# Designing a minibinder against ribosomal protein eL31

The target is large ribosomal subunit protein eL31 from Nitrososphaerota.

Target sequence: MSQLRKEVTLNLREAYEAPKLRRAKRALNIIREKAARIAKTERVKISEELARFIFSRSIERPPRKVTVVVEKDEEGEAIVSLGGEVAAEQGADQ

Starting binder sequence: SEAERKFRRGMREANNRYRLSKQALQKEPDSESLQVMVETGKAMRAETLAAHAGDAEAARKAGKKVGRLLRRLVRLVQEEERAERSAKRKNQ

Structure prediction before any mutation:
Amino acid sequence: MSQLRKEVTLNLREAYEAPKLRRAKRALNIIREKAARIAKTERVKISEELARFIFSRSIERPPRKVTVVVEKDEEGEAIVSLGGEVAAEQGADQ
Amino acid sequence: SEAERKFRRGMREANNRYRLSKQALQKEPDSESLQVMVETGKAMRAETLAAHAGDAEAARKAGKKVGRLLRRLVRLVQEEERAERSAKRKNQ
Repeated sequence: MSQLRKEVTLNLREAYEAPKLRRAKRALNIIREKAARIAKTERVKISEELARFIFSRSIERPPRKVTVVVEKDEEGEAIVSLGGEVAAEQGADQ
Repeated sequence: SEAERKFRRGMREANNRYRLSKQALQKEPDSESLQVMVETGKAMRAETLAAHAGDAEAARKAGKKVGRLLRRLVRLVQEEERAERSAKRKNQ
């Protein structure tokens, strides 16, 4: 019934309420919180690729939104990765 | 050239990232996530420098270190958030 794989665009603007250096950390936490709600689990793993995108691009100015894929593994843990269009635009073929 | 402009911009951003993360760490010196953020930024800077110099092996090594540090950083940030949420619920 419920999809184990969803592609969704997450609003990260709330991260800008934090001091500049905390914004990237806040953005990661927002992603985890929203993915946990979507996947109905507290066990959320952020992919290295997504973390690199958030952290390396602009610590002070994280993306205001990000398209991600949320899916569950066999153990019921949610995995969050970059969506195809965002990954392609960000040079996912590095 | 365009490549040189891109490199200089990347280095300016890396230096700003390093400065800001060190500043934050000075305010919270026991924060392991901030310690890891500083190390991650240094590794990304080293990766950028090595790639610009054409040193593929050094760039690869720095990139692997970046990957290890990013995985640790994500875990630490999650642990800090859990601790903050737990403390907040006790206060309700």

All structures and binding outcomes described here are computed predictions, not measurements.

## Around the target's F55 and S56

What does M44→K, in the binder's second helix, do to the starting design?

It makes the design far inferior by the score. M44 lies against the target's F55 and S56, whereas the lysine variant cannot be placed reliably on the target. A charged side chain probably suits this aromatic surface poorly. The starting design remains the parent, the best design so far, on which each step builds.

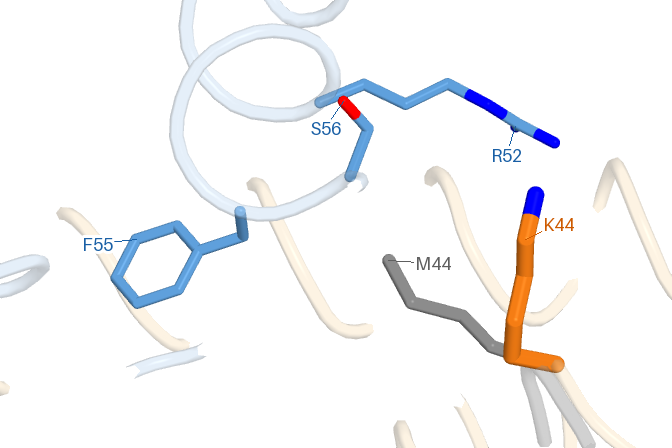
M44→K beside target R52, F55 and S56, with the old side chain in gray, the new one in orange and target residues in blue. Dashes in these pictures mark polar contacts in a single prediction; a bond that most other predictions lack is treated as absent in the text.

How does T40→S/M44→E, in the same helix, compare with the parent?

The pair is inferior by the score and is dropped. Binder position 40 has no consistent target contact with either side chain. E44 hydrogen-bonds to target S56 but gives up methionine's contact with F55. The mutations are not separated, though both substitutions at 44 fit a preference for a nonpolar residue.

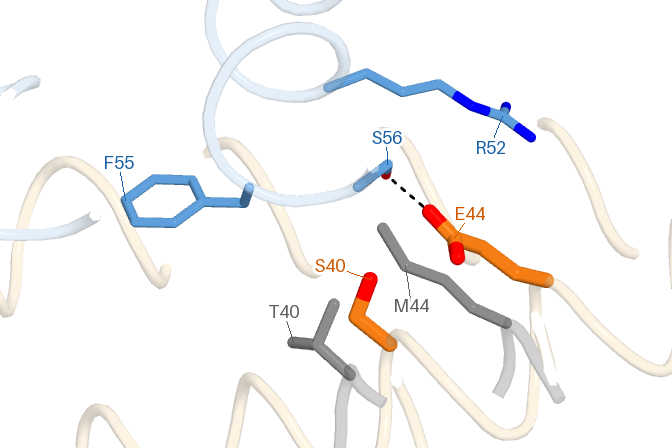
T40→S/M44→E with target R52, F55 and S56.

What follows from R17→V in the binder's first helix?

The score is about level, so the parent stays. Arginine hydrogen-bonds to the backbone of target S56 and rests on I59, while the shorter valine only grazes F55 and I59. Other contacts shift, including a new salt bridge from binder E84 to target R22, and gains may offset losses.

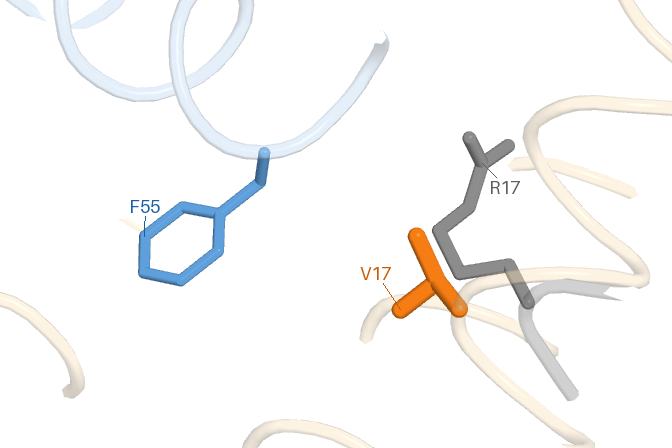
R17→V near target F55, with the old binder laid onto the new pose.

Does adding a methyl group to the second helix, through G41→A, matter?

Yes: the variant is superior by the score and becomes the parent. Neither residue holds a contact with the target. Elsewhere, binder K27 meets target L21 and binder E84 pairs with target R22, while binder L70 leaves target F55. Direct contacts do not explain the gain, but alanine favors a helix more than glycine does and may steady the fold.

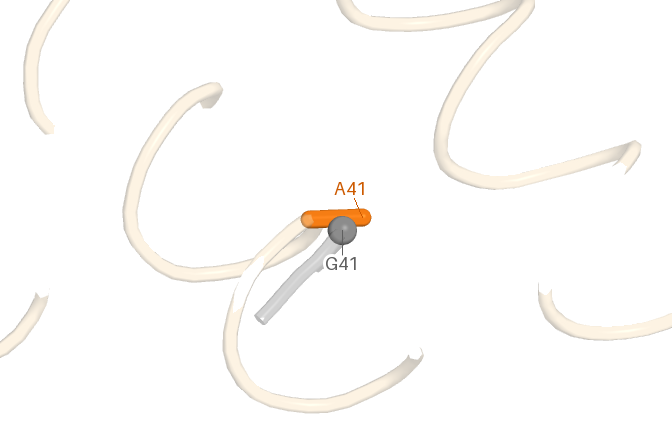
G41→A, with no target residue close enough to be drawn.

How does the new parent respond to R17→E/L20→I in the first helix?

The result is inferior by the score and is not kept. Binder E17 touches target I59 but lacks arginine's hydrogen bond to the S56 backbone. Binder I20 retains target L21 and E60 but loses I59, and binder Q23 and K27 both leave L21. Looser packing on this target loop may be responsible, as may an added negative charge in the region of E60.

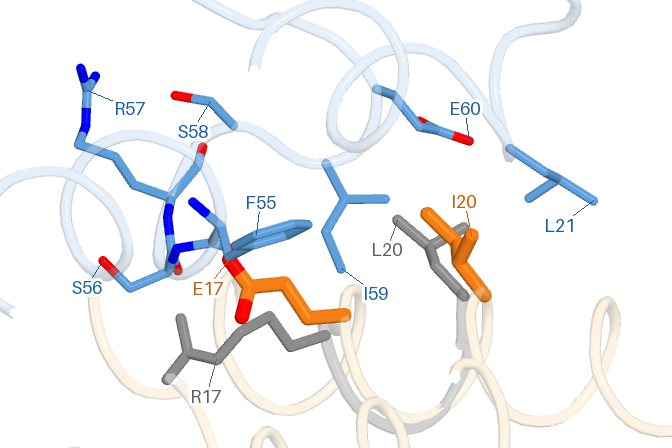
R17→E/L20→I with target L21, F55, S56, I59 and E60.

What is the effect of L73→D in the binder's third helix?

By the score it is far inferior, and leucine stays. L73 sits against the ring of target F55, and with aspartate no dependable bound arrangement emerges. The likely cost is twofold: a hydrophobic contact disappears, and a carboxylate would have to shed water to take its place.

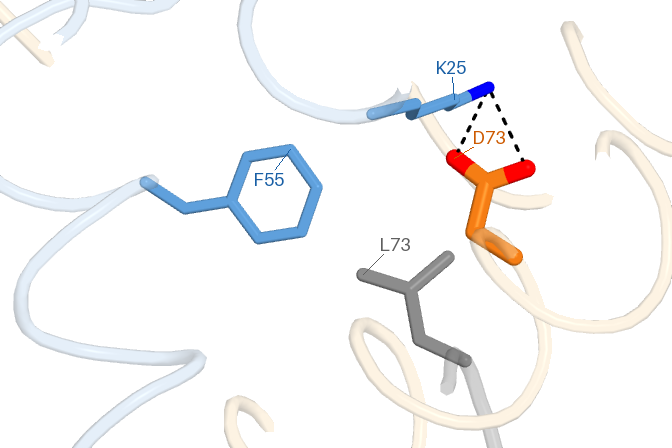
L73→D beside target K25 and F55.

Where does R17→I/Q23→R, in the first helix, stand against the parent?

It stands far inferior by the score and is discarded. Binder I17 still touches target S56, without the backbone hydrogen bond. Binder position 23 trades packing against target L21 for a salt bridge to E60, and binder L70 loses target A51. These contacts do not clearly explain so large a drop, but they show that a new salt bridge is no guarantee of improvement.

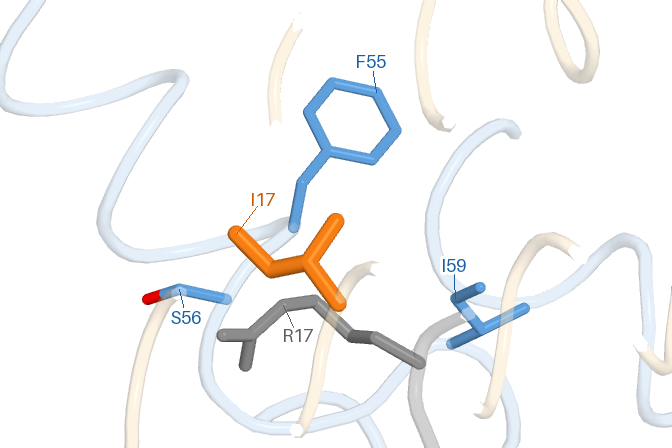
R17→I with target F55, S56 and I59.

## Target E48 and the loops bearing L21 and I59

What happens with R71→N in the third helix?

The variant is about equal by the score, and R71 is retained. Arginine lies along target E48 and forms a salt bridge with it, whereas asparagine hardly reaches it. Binder L70 also regains target F55. The bridge appears dispensable, perhaps because water competes well for both charges.

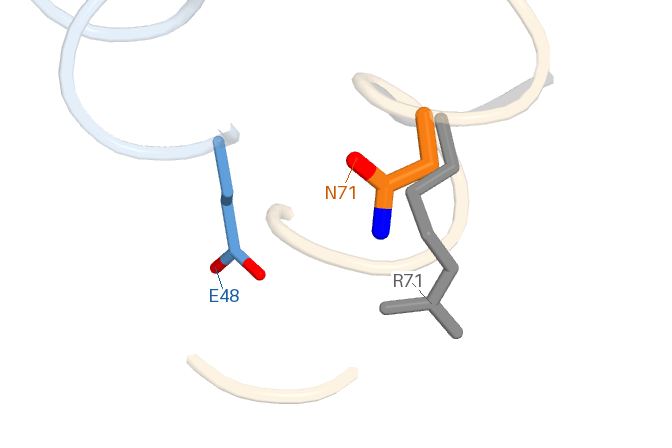
R71→N beside target E48.

Does S21→T in the binder's first helix change the outcome?

Not appreciably by the score, so serine stays. Threonine's extra methyl group turns a glancing contact with target I59 into real packing, but binder Q23 loses target L21. The two changes may cancel.

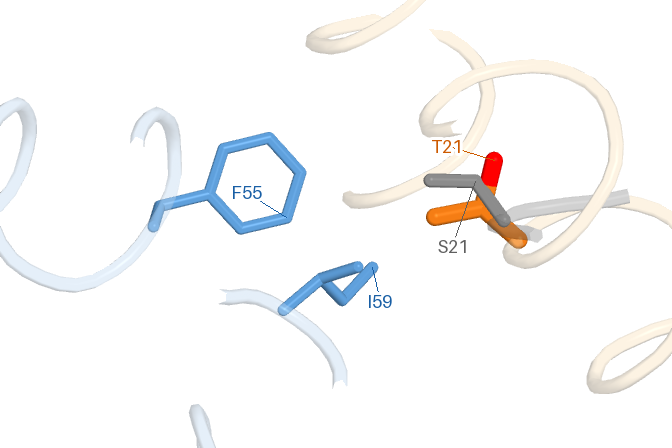
Binder S21→T with target F55 and I59.

How does K27→L, farther along that helix, fare?

It is comparable by the score and is not carried forward. The long lysine side chain leans on target L21, which the shorter leucine only brushes. Greater hydrophobicity probably offers little when the side chain scarcely reaches its partner.

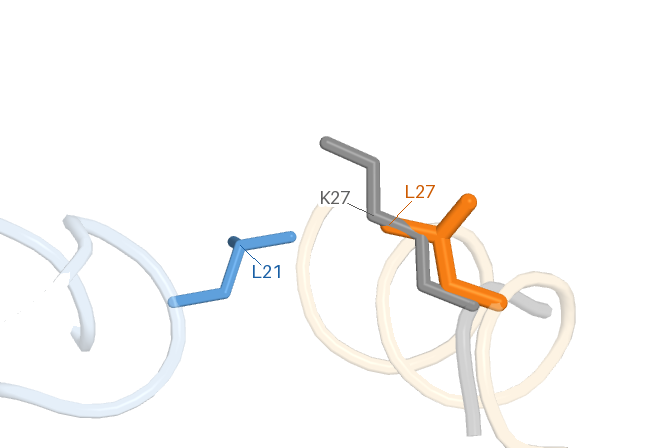
K27→L near target L21.

## The third helix against target L28 to E33

What comes of V74→A in the binder's third helix?

The design is inferior by the score, so valine remains. V74 fits against I46 on a target strand. Alanine loses that contact, although its backbone makes a hydrogen bond with target R32. The nonpolar bulk of valine appears to be worth more than this bond.

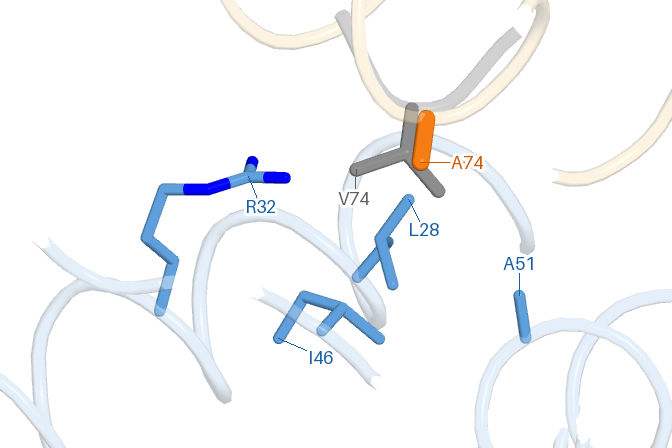
V74→A among target L28, R32, I46 and A51.

What does reversing a charge in the same helix, with E81→R, do?

It gives a design that is superior by the score and becomes the parent. Both side chains rest on target N29, but glutamate sits close to the negative E33 of the target, while arginine forms a salt bridge with it. Binder L34 also gains target K25. Ending the repulsion from E33 plausibly outweighs bringing arginine near the target's positive R26.

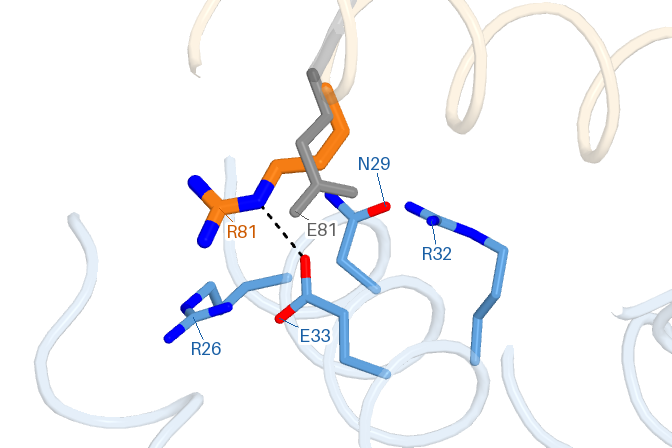
E81→R with target R26, N29, R32 and E33.

## The first helix against the target's loops

How does R17→L/L20→Y compare with the parent carrying A41 and R81?

By the score it is superior, and both mutations are carried forward. Binder L17 gives up target S56, including the backbone hydrogen bond, and lies against F55 and I59. Binder Y20 keeps target L21 and E60, adds I59 and hydrogen-bonds to the L21 backbone. Elsewhere, binder V74 and V77 gain target L28, while binder M37 loses target K25 and I59.

Leucine suits a nonpolar patch, and tyrosine offers a broad ring with a polar tip. Either or both could account for the gain, since neither is tried alone.

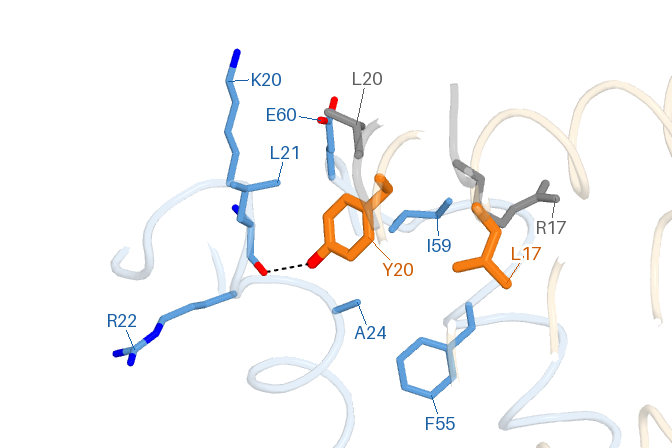
R17→L/L20→Y with target residues including L21, F55, I59 and E60.

What is the result of A24→N in the binder's first helix?

The variant is inferior by the score, and alanine is kept. Both residues contact target L21, but with asparagine present, the neighboring binder Q23 no longer does. A larger, polar side chain may crowd a spot where a methyl group sits comfortably against leucine.

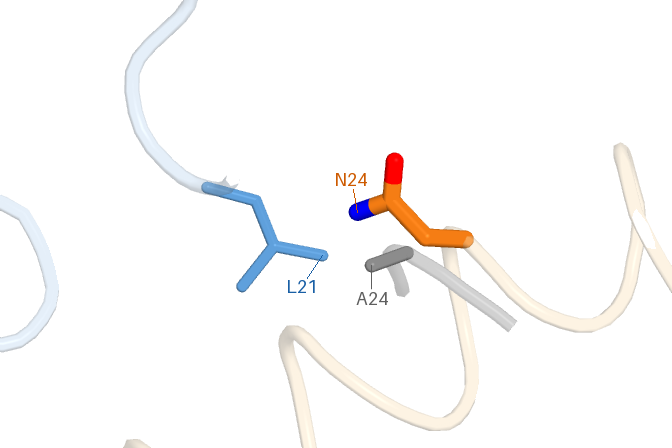
Binder A24→N beside target L21.

How does E13→M/Q23→K, also in the first helix, turn out?

The score is essentially unchanged, and so the parent stands. Binder M13 keeps glutamate's contact with target S56 and adds R57, while binder K23 rests on target L21 as glutamine does. A positive charge at 23 thus seems tolerable here, which cautions against blaming charge alone for the earlier step containing R23.

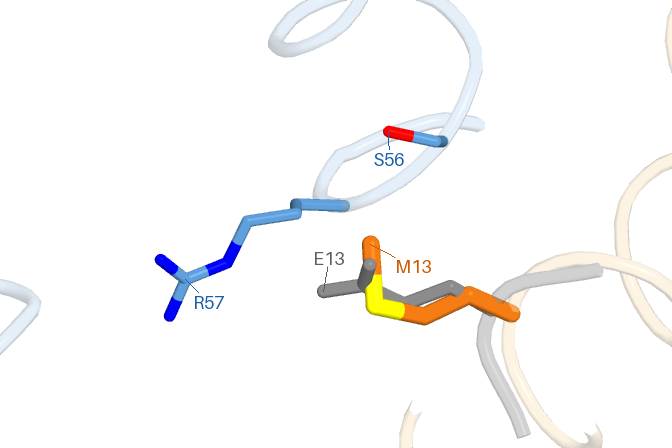
E13→M with target S56 and R57.

## Beside target N29 and E33

What does R81→H do in the third helix?

It leaves the design on a par with the parent by the score, and arginine stays. Histidine keeps target N29, replaces the salt bridge to target E33 with a hydrogen bond and avoids the like-charge pairing with target R26. Since histidine is mostly neutral, the earlier gain at 81 may owe more to removing glutamate than to forming a salt bridge.

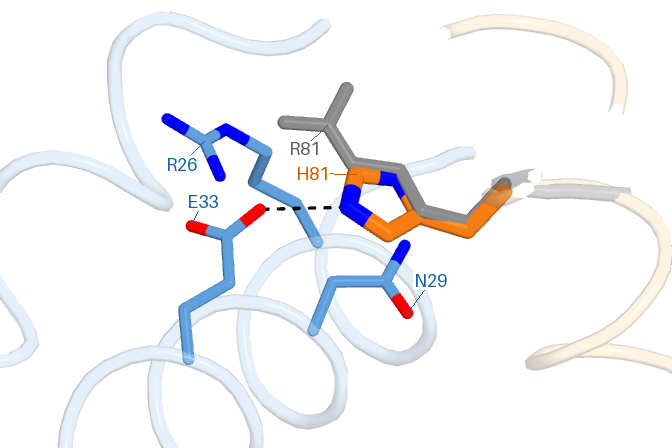
R81→H with target R26, N29 and E33.

## The whole interface

The best design carries R17→L/L20→Y/G41→A/E81→R. It is far superior to the starting design by the score, and its interface is predicted with confidence.

Final binder sequence: SEAERKFRRGMREANNLYRYSKQALQKEPDSESLQVMVETAKAMRAETLAAHAGDAEAARKAGKKVGRLLRRLVRLVQEERRAERSAKRKNQ

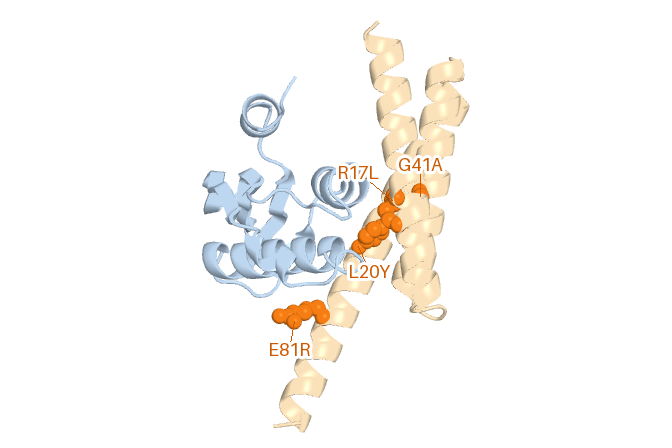
The final complex, with the target in pale blue, the binder in pale orange and the side chains that differ from the start as orange spheres.

The predictions favor nonpolar side chains around target F55, supplied by binder L17, M37 and L73, and valine over alanine at binder position 74, against target L28 and I46. They also favor keeping binder M44, although it is not among the final design's steady contacts, and alanine over glycine at 41, probably for helix stability.

At the target loops bearing L21 and I59, the favored binder has Y20 together with L17, and a small residue at 24. Binder position 81 is best served by a partner for target E33, with arginine and histidine doing about equally well. Binder E47 and E80 form salt bridges with target R52 and K25, though no step tests their worth.

The predictions argue against a charge at binder position 44, an acid at 73 or 81, and asparagine at 24. They also discourage trading nonpolar packing for a new hydrogen bond or salt bridge.